# Stepwise changes to a minibinder against the IS66 accessory protein TnpB

The target was the IS66 family insertion sequence element accessory protein TnpB from Sphaerochaeta, or possibly one domain of it: MLFDTKGYRLFLRPGSVDFRKGSDALAHLVEQEMELSPFDKCMFLFCSRERSKIKILLWEDNGFWLLQKSLQKGKFPWPRSLEKARAISNDQLTMLLSGIDCWNILPVLKYESIG

The starting design was a 77-residue minibinder: DDSARSDKFAAFKRIDGKWYAVFEKDDGEIRVAAKEIDDPDDVDSADDFDFDNFSYDDFSEDIARQIRRTIEIFFKQ

Predicted complex (target, then binder):
Amino acid sequence: MLFDTKGYRLFLRPGSVDFRKGSDALAHLVEQEMELSPFDKCMFLFCSRERSKIKILLWEDNGFWLLQKSLQKGKFPWPRSLEKARAISNDQLTMLLSGIDCWNILPVLKYESIG
Amino acid sequence: DDSARSDKFAAFKRIDGKWYAVFEKDDGEIRVAAKEIDDPDDVDSADDFDFDNFSYDDFSEDIARQIRRTIEIFFKQ
Repeated sequence: MLFDTKGYRLFLRPGSVDFRKGSDALAHLVEQEMELSPFDKCMFLFCSRERSKIKILLWEDNGFWLLQKSLQKGKFPWPRSLEKARAISNDQLTMLLSGIDCWNILPVLKYESIG
Repeated sequence: DDSARSDKFAAFKRIDGKWYAVFEKDDGEIRVAAKEIDDPDDVDSADDFDFDNFSYDDFSEDIARQIRRTIEIFFKQ
């Protein structure tokens, strides 16, 4: 069980973010673009343009943690929708960090609807 | 996989104006270490961490508690 987030709510920001941003700049992005509070008990996930790296921002006690994961090969299956923020589950986070596509799952028959 | 230890997973936090980093090493067993750093951009690899001699006693009680909790949440799962 890779990330038992212990009651944190999880949000990701679809699309890519400039990864030269530090924790303060990412917190500003959470407020301005995701329209959420970076100081709540939440984890906010961001992905690099190449989808080889993610950052996770969370507030705890008196400061931000900035977690980073980089892949040697492959890409994170990151959503590219236009929504401002997407709430995700612990299971989705676990699959995402393992490189498993949990949002763009095509039916086994390659159709968008049962038919 | 020839690069399992080189998938980098690290955590950084700024507490009272100082940066602290937690890094993991996977060489058959996942081990974790932490230290005060100057800048997260300067942490390039696990080689800068002392996984054999890591001790929470190197930090104040409050910093050690925060590091321990982060390790338990994100690195020991």

All structures and binding effects described here were predicted, and none was measured.

The site centered on the target strand from Gly63 to Ser70. The binder's first strand paired with it through backbone hydrogen bonds, while the binder's helix lay against the target's acidic Glu60 and Asp61 and a nonpolar surface including Phe3, Met43, Trp65 and Leu67.

## Round 1: K13Y

Binder Lys13, on the first strand, hydrogen-bonded to the backbone of target Glu60 and rested against Gly63 and Trp65. With tyrosine there, the design ranked lower than the start. It could not be placed reliably on the target, perhaps because a rigid ring cannot follow lysine's path to that backbone.

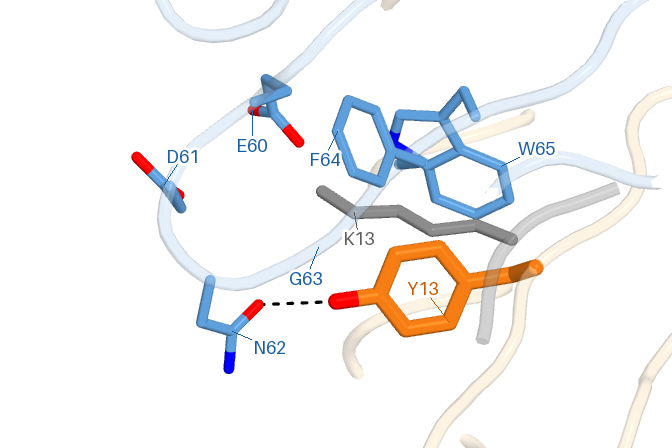
K13Y is shown with the old side chain in gray, the new one in orange, and target residues Glu60 through Trp65 in blue. Throughout, dashed lines are the polar contacts of just the one model drawn; the text follows the consensus of the predictions, so the two can differ.

## Round 2: F74M

Phe74, on the binder's helix, nestled among target Phe3, Met43, Leu58 and Leu67. Methionine was predicted to weaken binding. No dependable complex emerged, though a flexible chain may hold this nonpolar patch less steadily than a more rigid side chain.

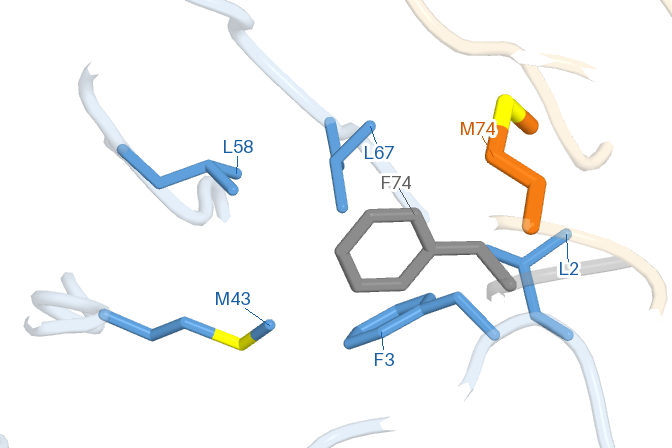
F74M is shown among target Phe3, Met43, Leu58 and Leu67.

## Round 3: Q66L

The binder's helical Gln66 only brushed target Asp61, Asn62 and Trp65. The leucine variant ranked lower. Its placement was uncertain, but a nonpolar group may be a poor neighbor for this polar turn in the target.

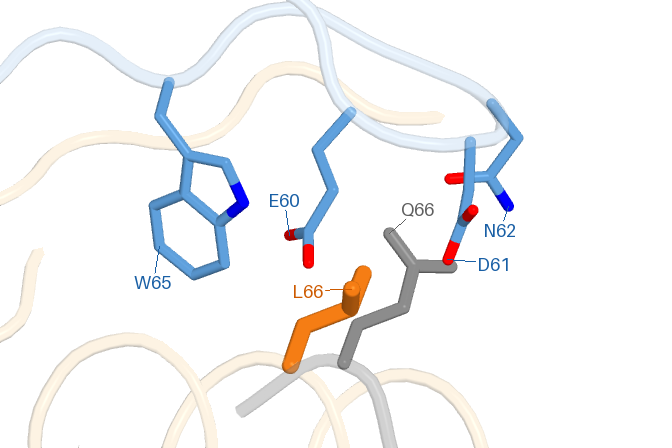
Q66L appears beside target Glu60, Asp61, Asn62 and Trp65.

## Round 4: F9I/Y20A/I73M

Binder Phe9, on the first strand, lay against target Phe3, Leu67, Gln68 and Lys69. The binder's second-strand Tyr20 had no lasting target contact, and its helical Ile73 met target Lys6. Together the changes were predicted to weaken binding. They gave no trustworthy structure, and the loss could not be assigned to any one of them.

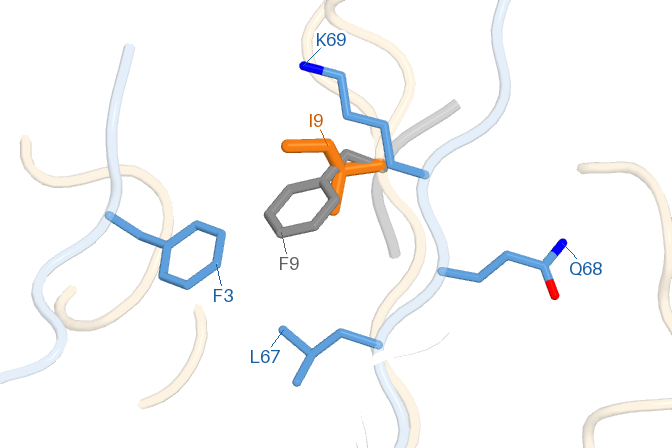
F9I is drawn with target Phe3, Leu67, Gln68 and Lys69.

## Round 5: Q77I

Gln77, the binder's C-terminal residue, grazed target Met1 and Leu2. Isoleucine ranked lower, leaving the starting design as the running best. The variant had no settled position on the target, and glutamine's faint contacts did not explain the loss.

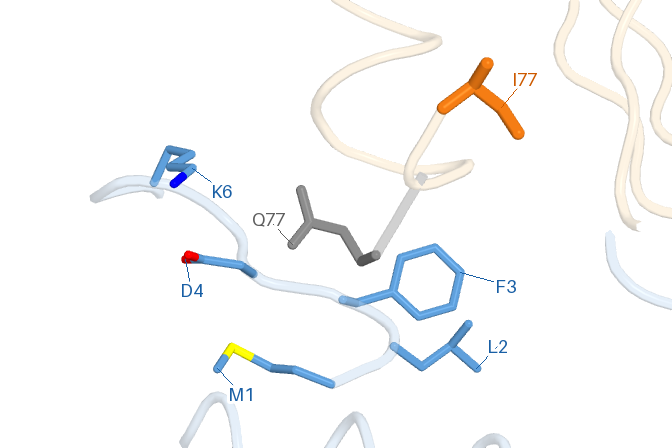
Q77I is laid onto the earlier design's pose near target Met1, Leu2 and Phe3.

## Round 6: T70V

Thr70, on the binder's helix, both leaned on target Trp65 and hydrogen-bonded to it. Valine was predicted to strengthen binding greatly, and this design became the running best.

Val70 kept the contact with Trp65 without the hydrogen bond, and binder Arg69 now came near the like-charged target Lys41. Valine has nearly threonine's shape, with a methyl in place of the hydroxyl. Burying that hydroxyl probably cost more than its hydrogen bond returned.

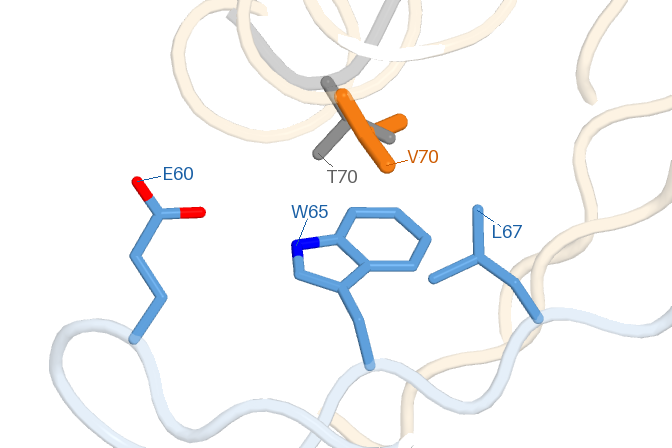
T70V is shown with target Glu60, Trp65 and Leu67.

## Round 7: K13A/F74E

Binder Lys13 reached the backbone of target Glu60 and ran along Gly63, Phe64 and Trp65, while binder Phe74 occupied the patch around target Phe3 and Leu67. The double change ranked far lower than the running best. No reliable complex was found. Losing lysine's reach or putting a charge among nonpolar residues could each have been responsible.

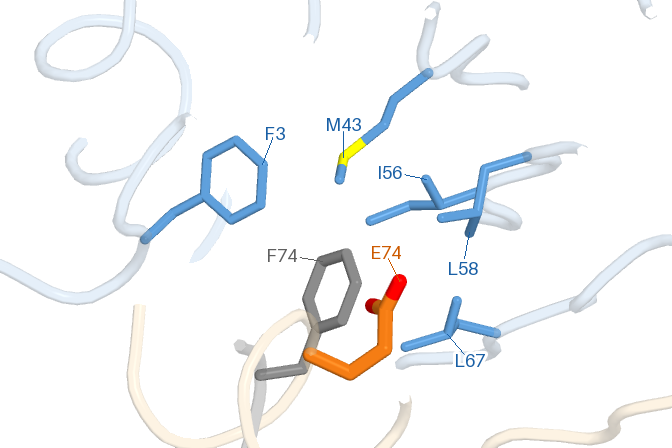
F74E is overlaid on the earlier design's pose among target Phe3, Met43, Ile56, Leu58 and Leu67.

## Round 8: F74V

The ring of binder Phe74 contacted target Phe3, Met43, Leu58 and Leu67. Valine left predicted binding about the same, and the running best kept phenylalanine.

Val74 reached only Phe3 and Leu67, while binder Ile73 shifted from target Lys6 to Tyr8. An aromatic ring therefore seemed dispensable. Valine is less flexible than methionine, which might explain their different results, although methionine was tried before Val70 was present.

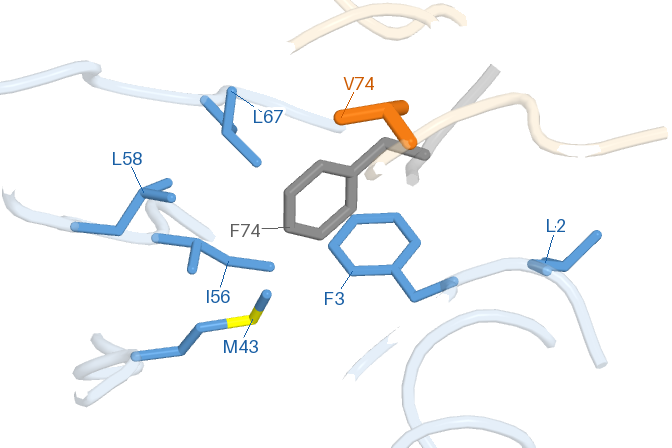
F74V appears with target Phe3, Met43, Ile56, Leu58 and Leu67.

## Round 9: D7P/K13D

Asp7, in the binder's opening loop, touched target Lys69 and Leu71 and hydrogen-bonded to the Gln72 backbone. Binder Lys13 held the backbone of target Glu60. Changing both was predicted to weaken binding sharply. The resulting complex was ill-defined. Aspartate may have been repelled by Glu60, and proline may have constrained the loop, but these effects were not separated.

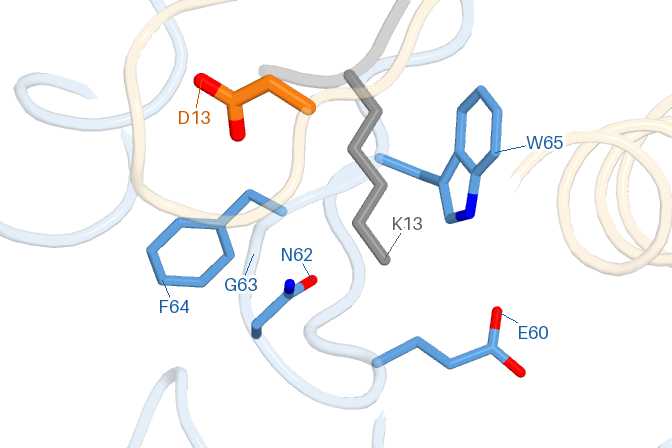
K13D is placed on the earlier design's pose beside target Glu60, Gly63, Phe64 and Trp65.

## Round 10: F12M/K13R

On the binder's first strand, Phe12 paired its backbone with target Leu66 and touched Gln68, and Lys13 contacted target Glu60 and Gly63 through Trp65. This variant ranked far lower.

Met12 kept the backbone pairing, and Arg13 added a salt bridge to target Glu60 and hydrogen bonds to the Gly63 and Phe64 backbones. Those gains did not explain the drop. Lost contacts between binder Val22 and target Trp65, and between binder Ile73 and target Lys6, may have contributed.

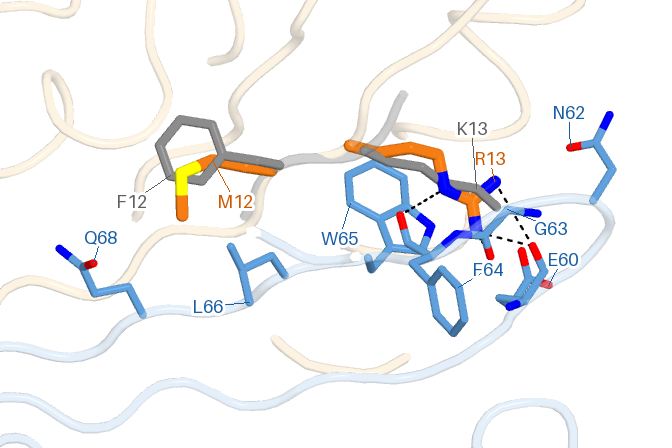
K13R and F12M are shown along target Glu60, Gly63, Phe64, Trp65, Leu66 and Gln68.

## Round 11: R5H/K8E/E24F

In the binder's opening loop, Arg5 rested on target Gln72, and Lys8 skimmed target Gln68 through Ser70. Binder Glu24, on the second strand, had no regular partner on the target. The combination ranked higher and was carried forward.

Phe24 now lay on target Leu67, which binder Phe9 no longer touched. His5 made no lasting contact, and Glu8 stayed peripheral. Binder Ile73 moved from target Lys6 to Tyr8, and binder Lys76 met target Asp4. The new cover over Leu67 was a plausible cause, but no change was tested alone.

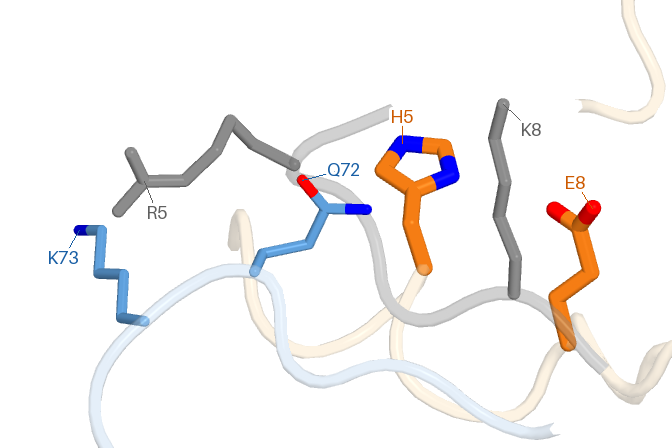
K8E and R5H are drawn with target Gln72 and Lys73.

## Round 12: D2L/E72R

Asp2, near the binder's N-terminus, formed a salt bridge with target Lys73, and Glu72 on the binder's helix lightly touched target Asp4. The pair of changes was predicted to strengthen binding and joined the running best.

Neither new side chain held a steady contact, but binder Val70 gained target Leu67 and binder Ile73 gained target Met43. Removing a negative charge near Asp4 may have helped the helix settle, though the separate contributions remained unknown.

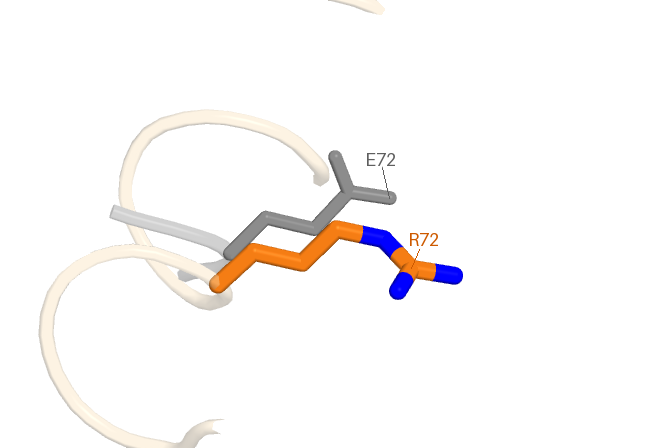
E72R is shown with no target residue near enough to be drawn.

## Round 13: A11G

Ala11, on the binder's first strand, fitted against target Trp65 and Leu67. Glycine ranked lower. It made only glancing contact with Trp65, Leu66 and Leu67, suggesting that the methyl group had filled useful space. Glycine may also have loosened the pairing strand.

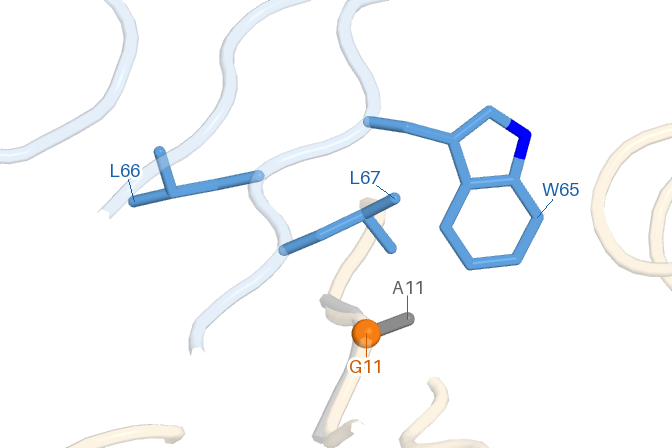
A11G appears opposite target Trp65, Leu66 and Leu67.

## Round 14: A10V/R14A

Binder Ala10 was hydrogen-bonded backbone to backbone with target Gln68, whereas binder Arg14, farther along the first strand, had no persistent target contact. A large weakening of binding was predicted for the pair. The variant could not be positioned with confidence. Valine may have crowded the paired strands, but an indirect role for Arg14 could not be excluded.

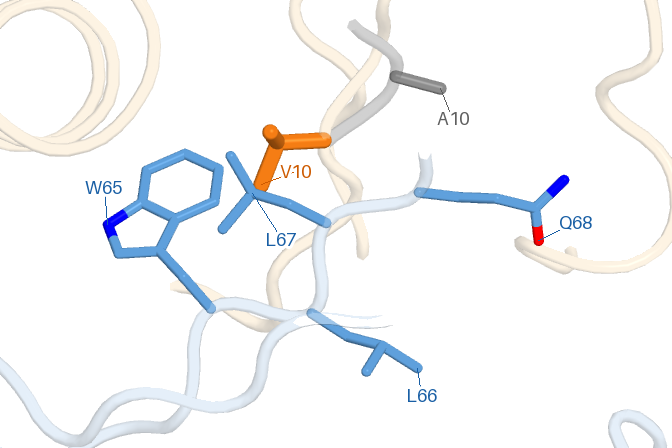
A10V is superimposed on the earlier design's pose next to target Trp65 through Gln68.

## Round 15: I67V

Ile67, on the binder's helix, was in marginal contact with target Trp65. The design with valine ranked far lower.

Val67 touched Trp65 just as lightly, but binder Phe24 and Val70 both lost target Leu67, and binder Ile73 lost target Met43. Binder Asp62 also approached the like-charged target Asp61. Isoleucine may have braced the helix against the binder's own strands, positioning the residues that faced the target.

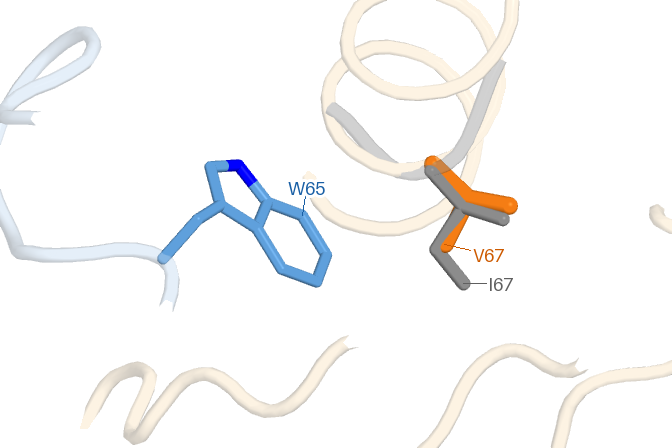
I67V is shown near target Trp65.

## Round 16: D7M/R69E

Binder Asp7 by now only skirted target Lys69, Ser70 and Gln72, while the binder's helical Arg69 formed salt bridges with target Glu60 and Asp61. These changes were predicted to weaken binding.

Met7 brushed target Lys69 and Leu97. Binder Glu69 still touched Glu60 but had no salt bridges, and binder Phe24 came off target Leu67. Charge reversal beside the acidic pair was the likelier cause, although it was not isolated.

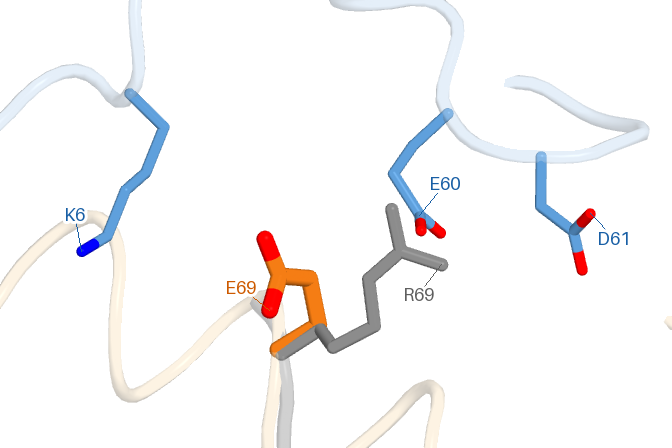
R69E is drawn with target Lys6, Glu60 and Asp61.

## Round 17: Q66K

In the running best, binder Gln66 sat against target Asp61. Lysine at this position ranked lower.

Lys66 formed a salt bridge with Asp61, but binder Asp62 drew near that same acid, and binder Val70 and Ile73 lost target Leu67 and Met43, respectively. The new charge pair may have come at the expense of the helix's fit. With leucine also ranking lower earlier, a neutral polar side chain seemed to suit this spot.

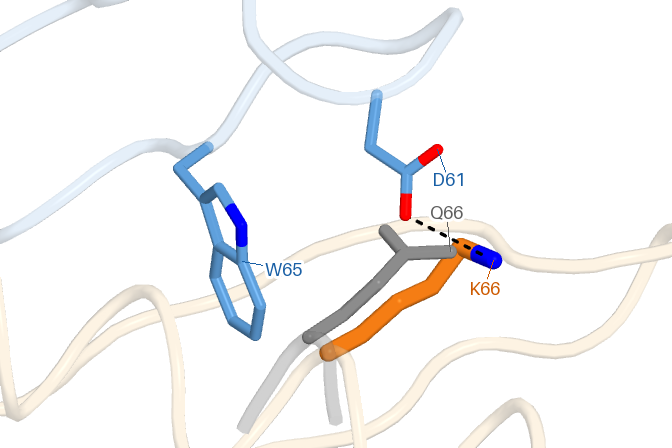
Q66K appears beside target Asp61 and Trp65.

## Round 18: W19Y

Trp19, on the binder's second strand, scarcely reached target Ser23. Tyrosine was predicted to weaken binding by a wide margin.

Tyr19 had no consistent target contact. Binder Phe24 and Val70 lost target Leu67, and binder Arg65 lost its salt bridge to target Asp61, although binder Phe74 gained target Leu58. Such scattered effects suggested that tryptophan helped maintain the binder's shape or orientation.

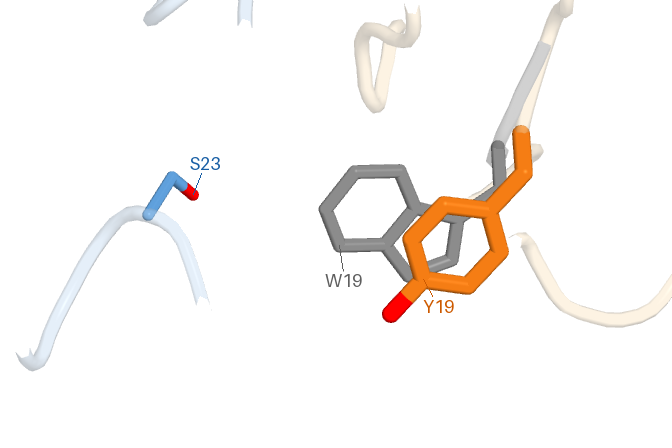
W19Y is shown with target Ser23.

## The final design and what the predictions favored

The best design overall came from round 12, carried D2L/R5H/K8E/E24F/T70V/E72R, and ranked far higher than the start, with a confidently predicted interface: DLSAHSDEFAAFKRIDGKWYAVFFKDDGEIRVAAKEIDDPDDVDSADDFDFDNFSYDDFSEDIARQIRRVIRIFFKQ

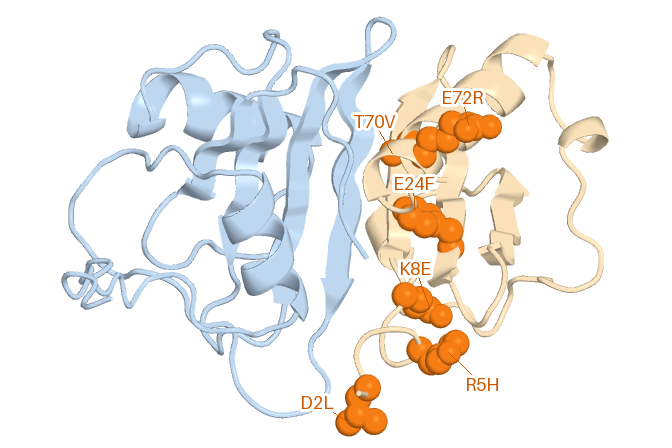
The whole final complex is shown with the target in pale blue, the binder in pale orange, and side chains that differ from the start as orange spheres.

The predictions favored a binder that paired with the target's strand and covered the nonpolar surface beside it. The backbones of binder Ala10 and Phe12 paired with target Gln68 and Leu66. Binder Ala11, Val22, Phe24 and Val70 covered target Trp65 and Leu67, and a small, branched, nonpolar residue at binder position 70 gave the clearest single gain. Binder Phe9, Ile73 and Phe74 extended this cover toward target Phe3, Tyr8 and Met43, with valine about as acceptable as phenylalanine at position 74.

Around target Glu60 and Asp61, the favored binder had lysine at 13, arginines at 65 and 69, and neutral glutamine at 66. Extra salt bridges did not by themselves raise a design's rank.

The predictions argued against replacing binder Lys13, stripping the methyl from Ala11, or putting a hydroxyl at 70 or methionine at 74. Acids at 13, 69 and 74 also appeared unfavorable, though each was tried only alongside another change. Finally, they favored keeping binder Trp19 and Ile67 at full size: both hardly touched the target, yet even conservative replacements were predicted to weaken binding greatly.